# Antibody Fv variants against a flavodoxin domain-containing protein

Target, a flavodoxin domain-containing protein from Ligilactobacillus acidipiscis: MIAVRYCSKSGNTKKVAKMIAEKLGVEAASIEEPLPDQVDKLYLGGAVHGKMYSDLRKYAEKIDPSQVSEVFMFGTSGGAFSIKTEFTKALSKSGVKIGDGSLFLHGFAPKIKADLNDKQIQELTDFVEATK

Starting Fv, numbered sequentially along each chain: VH: QVQLQESGPGLVKPSQTLSLTCTVSGYPIDSGFRGNWIRQHPGKGLEWIGYITGPGTTNYNPSLKSRVTISRDTSKNQFSLKLSSVTAADTAVYYCARIHGEEGYWGQGTLVTVSS VL: DVVMTQSPLSLPVTLGQPASISCRSSQSLTRSNGNSLLEWFQQRPGQSPRLLIYGGSNRFSGVPDRFSGSGSGTDFTLKISRVEAEDVGVYYCYQIASRPKTFGQGTKLEIK

None of these binders has been made or assayed; all structures and binding effects are predictions.

## CDR-H1 and the light-chain loops

Step 1 pairs VH S31P with VL R31H. VH Ser31 hydrogen-bonds to the backbone of target Asp55 and rests on target Tyr59, while VL Arg31 only grazes target Pro65 and Gly95. Swapped into the starting design, the changes boost predicted binding, and the variant becomes the reference. VH Pro31 packs against target Ile31 and Glu32, and VL His31 lies on target Gly95, hydrogen-bonding to its backbone. The compact rings may fit these surfaces better, though neither can be credited alone.

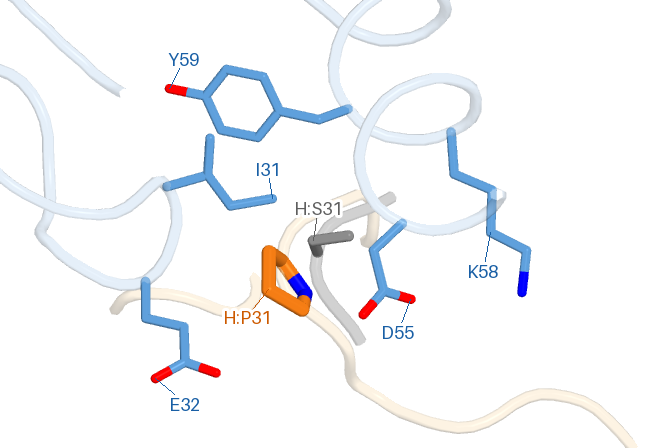
VH S31P near target Ile31, Glu32, Asp55 and Tyr59, with the old side chain gray, the new one orange and target residues blue. The close-ups each come from a single predicted structure, whose polar contacts are dashed; the text follows the consensus of the predictions, so the two can differ.

Step 2 combines VL N35F and VL R99K. VL Asn35 just brushes target Ser92, whereas VL Arg99 forms a salt bridge with target Asp37 and hydrogen bonds to Asp37, Gln38 and Ser66. Engineered into the reference, the replacements loosen predicted binding and are discarded. VL Phe35 reaches target Gly95, but VL His31 loses its bond there. VL Lys99 keeps only the Asp37 backbone bond among its polar contacts, suggesting that lysine cannot span the partners reached by arginine's broad guanidinium group.

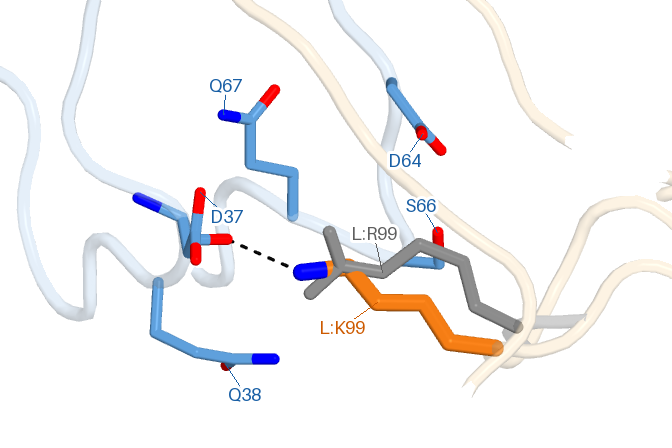
VL R99K near target Asp37, Gln38, Ser66 and Gln67.

Step 3 introduces VH D30A and VL K101R. VH Asp30 pairs with target Lys58 but sits near the like-charged Asp55; VL Lys101 engages target Asp64 and Ser66. If both replacements were made, binding would probably be compromised, so the reference stands. VL Arg101 reproduces the lysine's contacts, while VH Ala30 has no lasting partner. The lost salt bridge is the likelier cause.

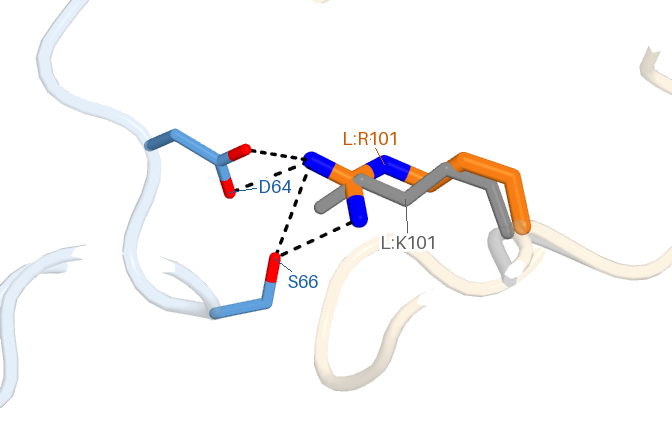
VL K101R near target Asp64 and Ser66.

Step 4 tests VL H31Y, at the histidine bonded to target Gly95, with VL I96M, at an isoleucine skirting target Asp64 to Ser66 and Ser94. Here the consequence is large: predicted binding worsens sharply, and the pair is dropped. The variant cannot be placed reliably on the target, so any reason is speculative, but tyrosine may be too long to copy the histidine's bond.

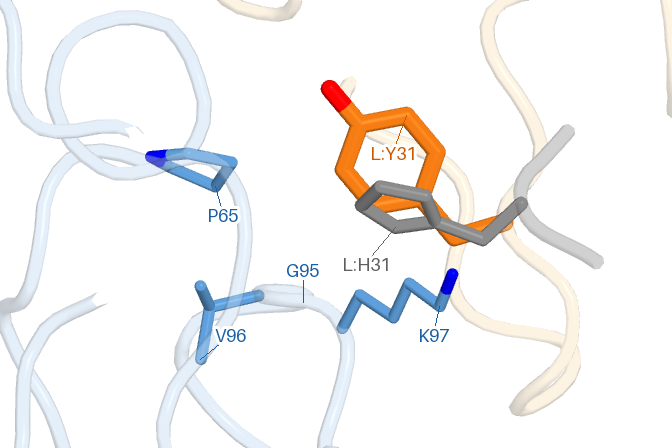
VL H31Y near target Pro65, Gly95, Val96 and Lys97.

## The rim from target Ser92 to Lys97, and CDR-H2

Step 5 makes VH E102W and VL A97T. VH Glu102 forms a salt bridge with target Lys93, and VL Ala97 lies at the edge of target Ser66. These CDR3 replacements leave predicted binding about as it is and are not retained. VH Trp102 spreads over target Glu61, Lys62 and Lys93, while VL Thr97 stays peripheral. Packing along those long side chains may offset the lost charge pair.

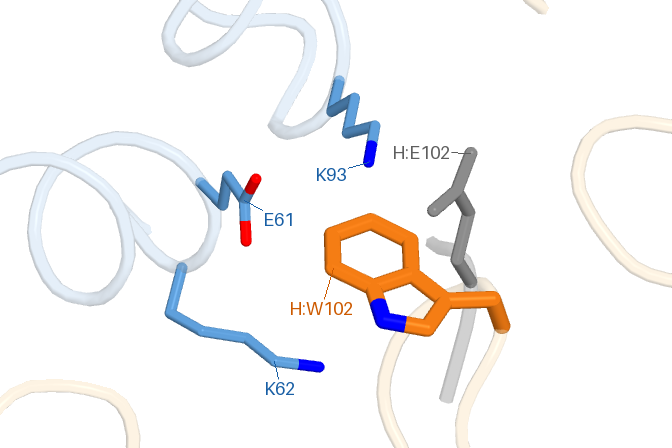
VH E102W near target Glu61, Lys62 and Lys93.

Step 6 joins VL L37K and VL I96F. VL Leu37 rests on target Pro65 and Gly95, and VL Ile96 makes only glancing contact. Swapped into the reference, the changes do not appreciably alter predicted binding and are set aside. VL Lys37 adds a bond to the target Gly95 backbone and VL Phe96 covers target Pro65, but VH His100 loses its hold on Pro65 and Ser94. Gains and losses appear to cancel.

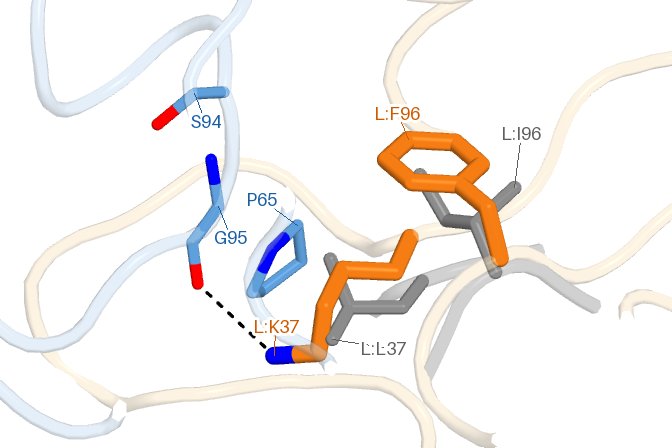
VL L37K and VL I96F near target Pro65, Ser94 and Gly95.

Step 7 couples VH T57R with VL S32P. VH Thr57 hydrogen-bonds to the backbone of target Leu35, and VL Ser32 scarcely meets target Lys97. Engineered into the reference, the pair greatly loosens predicted binding and is rejected. No dependable complex emerges to explain this; arginine could crowd the threonine's site, or proline could distort CDR-L1.

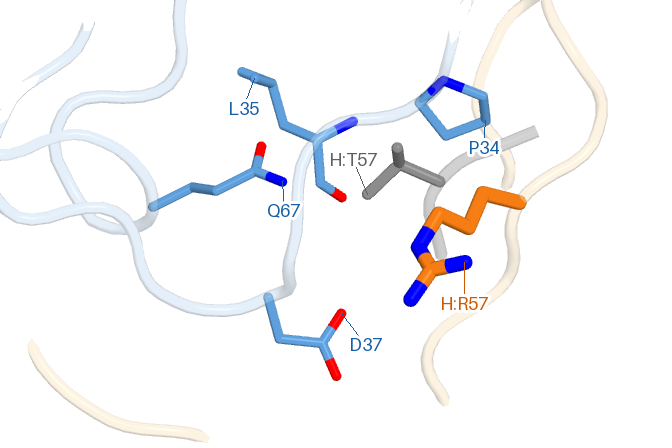
VH T57R near target Pro34, Leu35, Asp37 and Gln67.

Step 8 applies VH P55A and, again, VL H31Y. VH Pro55 packs on target Glu32 and Pro34, and VL His31 holds target Gly95. If these replacements were made, binding would probably be severely compromised, and neither is kept. The binding geometry is again uncertain. Suspicion falls on the tyrosine shared with step 4, although it is never tested alone.

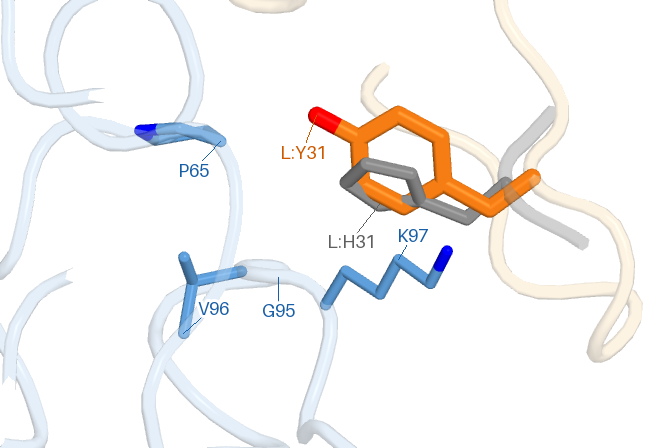
VL H31Y, with the variant overlaid on the earlier design's pose, near target Pro65, Gly95, Val96 and Lys97.

## CDR-H3 and the target segment around Lys62

Step 9 brings together VH H100F and VH E103D. VH His100 touches target Pro65 and bonds to the Ser94 backbone, while VH Glu103 pairs with target Lys62. The computed consequence is that binding improves, making this variant the reference. VH Phe100 packs across target Lys62, Asp64, Pro65 and Ser94, and its backbone bonds to Lys62. VH Asp103 preserves the salt bridge, and VL Asn35 forms a bond to the target Ser92 backbone. Broader hydrophobic coverage is a plausible reason, though the shorter acid may also help.

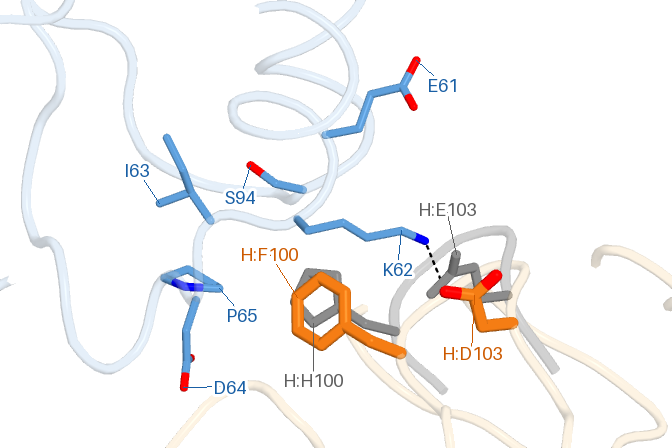
VH H100F and VH E103D near target Lys62, Asp64, Pro65 and Ser94.

Step 10 makes VH P31D and VH F100H. VH Pro31 now rests on target Ile31 and Tyr59, and VH Phe100 covers the patch just described. These heavy-chain replacements markedly weaken predicted binding and are abandoned. VH His100 bonds to the target Ile63 and Ser94 backbones but packs only on Pro65, and VH Asp31 lands beside target Glu32. Reduced packing and repulsion between the acids probably compound each other.

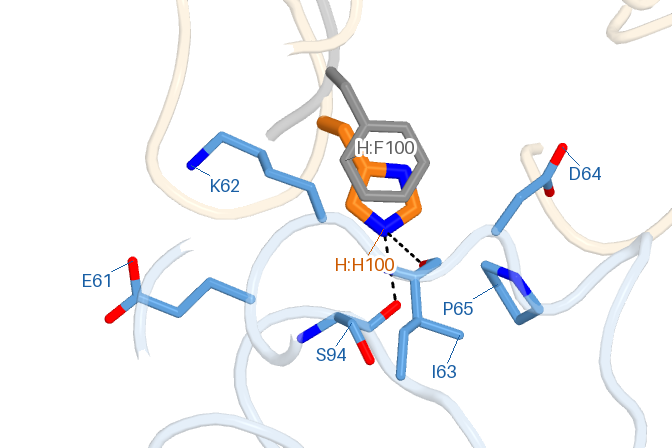
VH F100H near target Lys62, Ile63, Pro65 and Ser94.

Step 11 pairs VH R34H with VH G101R. VH Arg34 bonds to the backbone of target Lys62, and VH Gly101 has no stable partner. Swapped into the reference, the changes boost predicted binding and are carried forward. VH His34 keeps the bond, while VH Arg101 packs on target Ser94 and bonds to its backbone. VH Thr58 and Asn59 gain bonds to target Gln67 and Asp64, respectively, although VH Phe100 gives up some contact. The added hydrogen bonds may explain the gain, as may removing a positive charge near target Lys62.

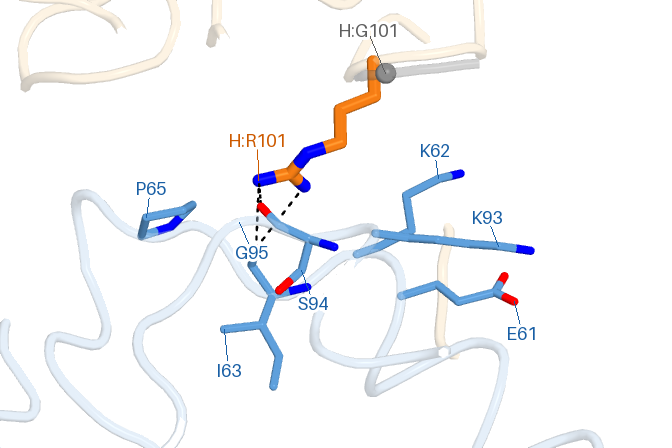
VH G101R near target Lys62, Pro65, Lys93 and Ser94.

## Polar contacts and packing around CDR-H3

Step 12 combines VH D30S and VL N35S, at the residues that hold target Lys58 and the Ser92 backbone, respectively. Engineered into the reference, the replacements loosen predicted binding drastically and are not adopted. The Fv takes a different pose, with neither serine in steady contact. Together with step 3, this suggests that the acid at VH 30 helps to orient the binder.

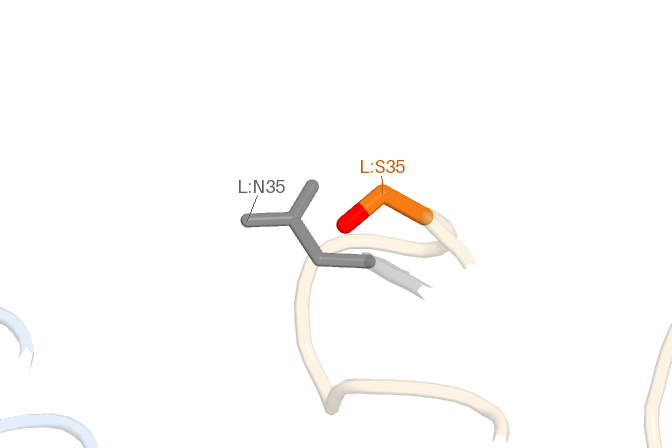
VL N35S, with the earlier binder overlaid on the new pose and no target residue close enough to draw.

Step 13 tests VH R101Q and VL N33S. VH Arg101 engages target Ser94, while VL Asn33 skims target Ser92 and Gly95. If both were replaced, binding would probably be largely untouched, so the reference remains. VH Gln101 retains the backbone bond, and VL Ser33 settles against target Gly95. Hydrogen bonding thus seems to matter more than charge at VH 101.

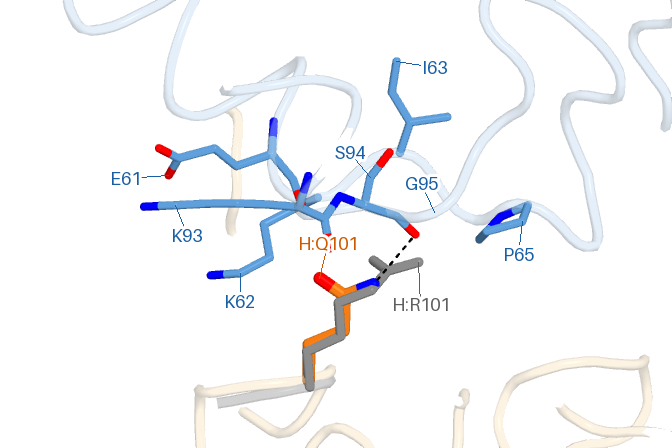
VH R101Q near target Lys62, Pro65, Lys93 and Ser94.

Step 14 introduces VH P31N and VH Y51H. VH Pro31 lies against target Asp55 and Tyr59, and VH Tyr51 both packs on and bonds to target Asp64. In the model, binding worsens greatly, and the pair is discarded. VH Asn31 keeps only Tyr59, VH His51 hardly reaches Asp64, and VH Asn59 also loses its bond to that acid. Weakened contact around target Asp64 is a likely contributor.

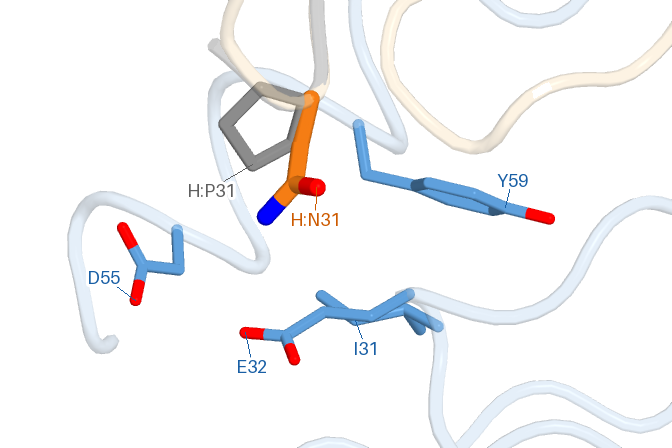
VH P31N near target Ile31, Glu32, Asp55 and Tyr59.

Step 15 joins VH P31V, at the same proline, with VL L37Q, at a leucine now only bordering target Pro65 and Ser94. These CDR1 replacements strongly weaken predicted binding and are dropped. The Fv is repositioned, with VH Val31 against target Lys93 and VL Gln37 lacking a steady partner. Proline may fix the shape of CDR-H1 in a way that another small hydrophobic residue cannot, although it is never replaced alone.

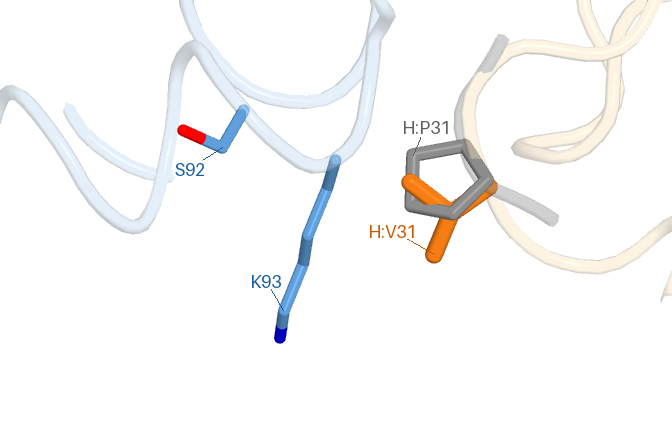
VH P31V, with the earlier binder overlaid on the new pose, near target Ser92 and Lys93.

Step 16 makes VH T57M and VL R99G. VH Thr57 touches target Pro34 and bonds to the Leu35 backbone, while VL Arg99 holds target Asp37. Swapped into the reference, the changes impair predicted binding and are not kept. VH Met57 packs on target Leu35 and Gln67 without the hydrogen bond, and VL Gly99 merely grazes target Ser66. The new packing apparently cannot repay the lost polar contacts.

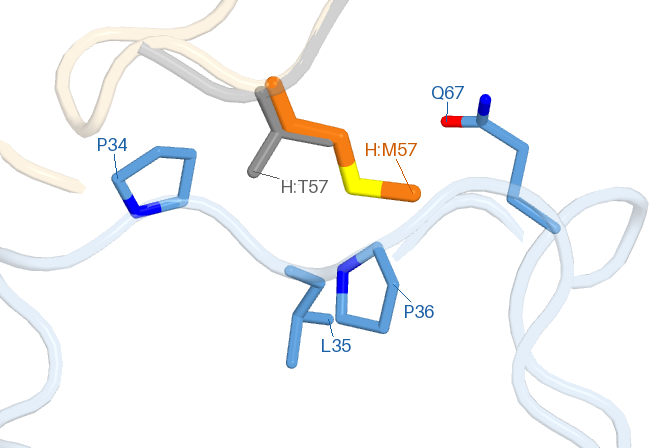
VH T57M near target Pro34, Leu35, Pro36 and Gln67.

## The interface as a whole

The best design is the step 11 variant, which carries VH S31P, R34H, H100F, G101R and E103D with VL R31H. It is predicted to bind far better than the starting Fv, through a confidently modelled interface.

Final sequence: VH: QVQLQESGPGLVKPSQTLSLTCTVSGYPIDPGFHGNWIRQHPGKGLEWIGYITGPGTTNYNPSLKSRVTISRDTSKNQFSLKLSSVTAADTAVYYCARIFREDGYWGQGTLVTVSS VL: DVVMTQSPLSLPVTLGQPASISCRSSQSLTHSNGNSLLEWFQQRPGQSPRLLIYGGSNRFSGVPDRFSGSGSGTDFTLKISRVEAEDVGVYYCYQIASRPKTFGQGTKLEIK

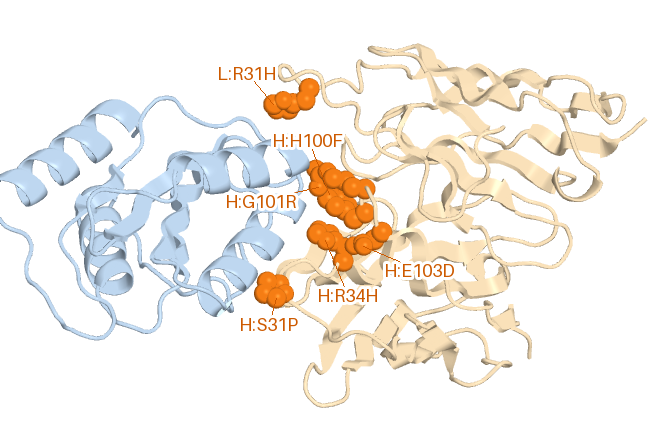
The final complex, with the target pale blue, the binder pale orange and side chains that differ from the start as orange spheres.

Because replacements come in pairs, preferences at single positions are inferences. The predictions favor complementary charges: acids at VH 30 and VH 103 for target Lys58 and Lys62, arginine at VL 99 for target Asp37, and a basic residue at VL 101 for target Asp64. That aspartate also takes hydrogen bonds from VH Tyr51 and Asn59. For packing, they favor phenylalanine at VH 100 over target Lys62 and Asp64, and prolines at VH 31 and VH 55 near target Tyr59.

The target's exposed backbone suits hydrogen-bonding side chains of the appropriate length: VH Thr57 for Leu35, VH His34 for Lys62, VL Asn35 for Ser92, arginine or glutamine at VH 101 for Ser94, and VL His31 for Gly95. The predictions argue against removing the salt bridges to target Lys58 and Asp37, shortening VH Tyr51, placing tyrosine at VL 31 or long side chains at VH 57, and giving up VH Pro31, whether for an acid, an amide or valine.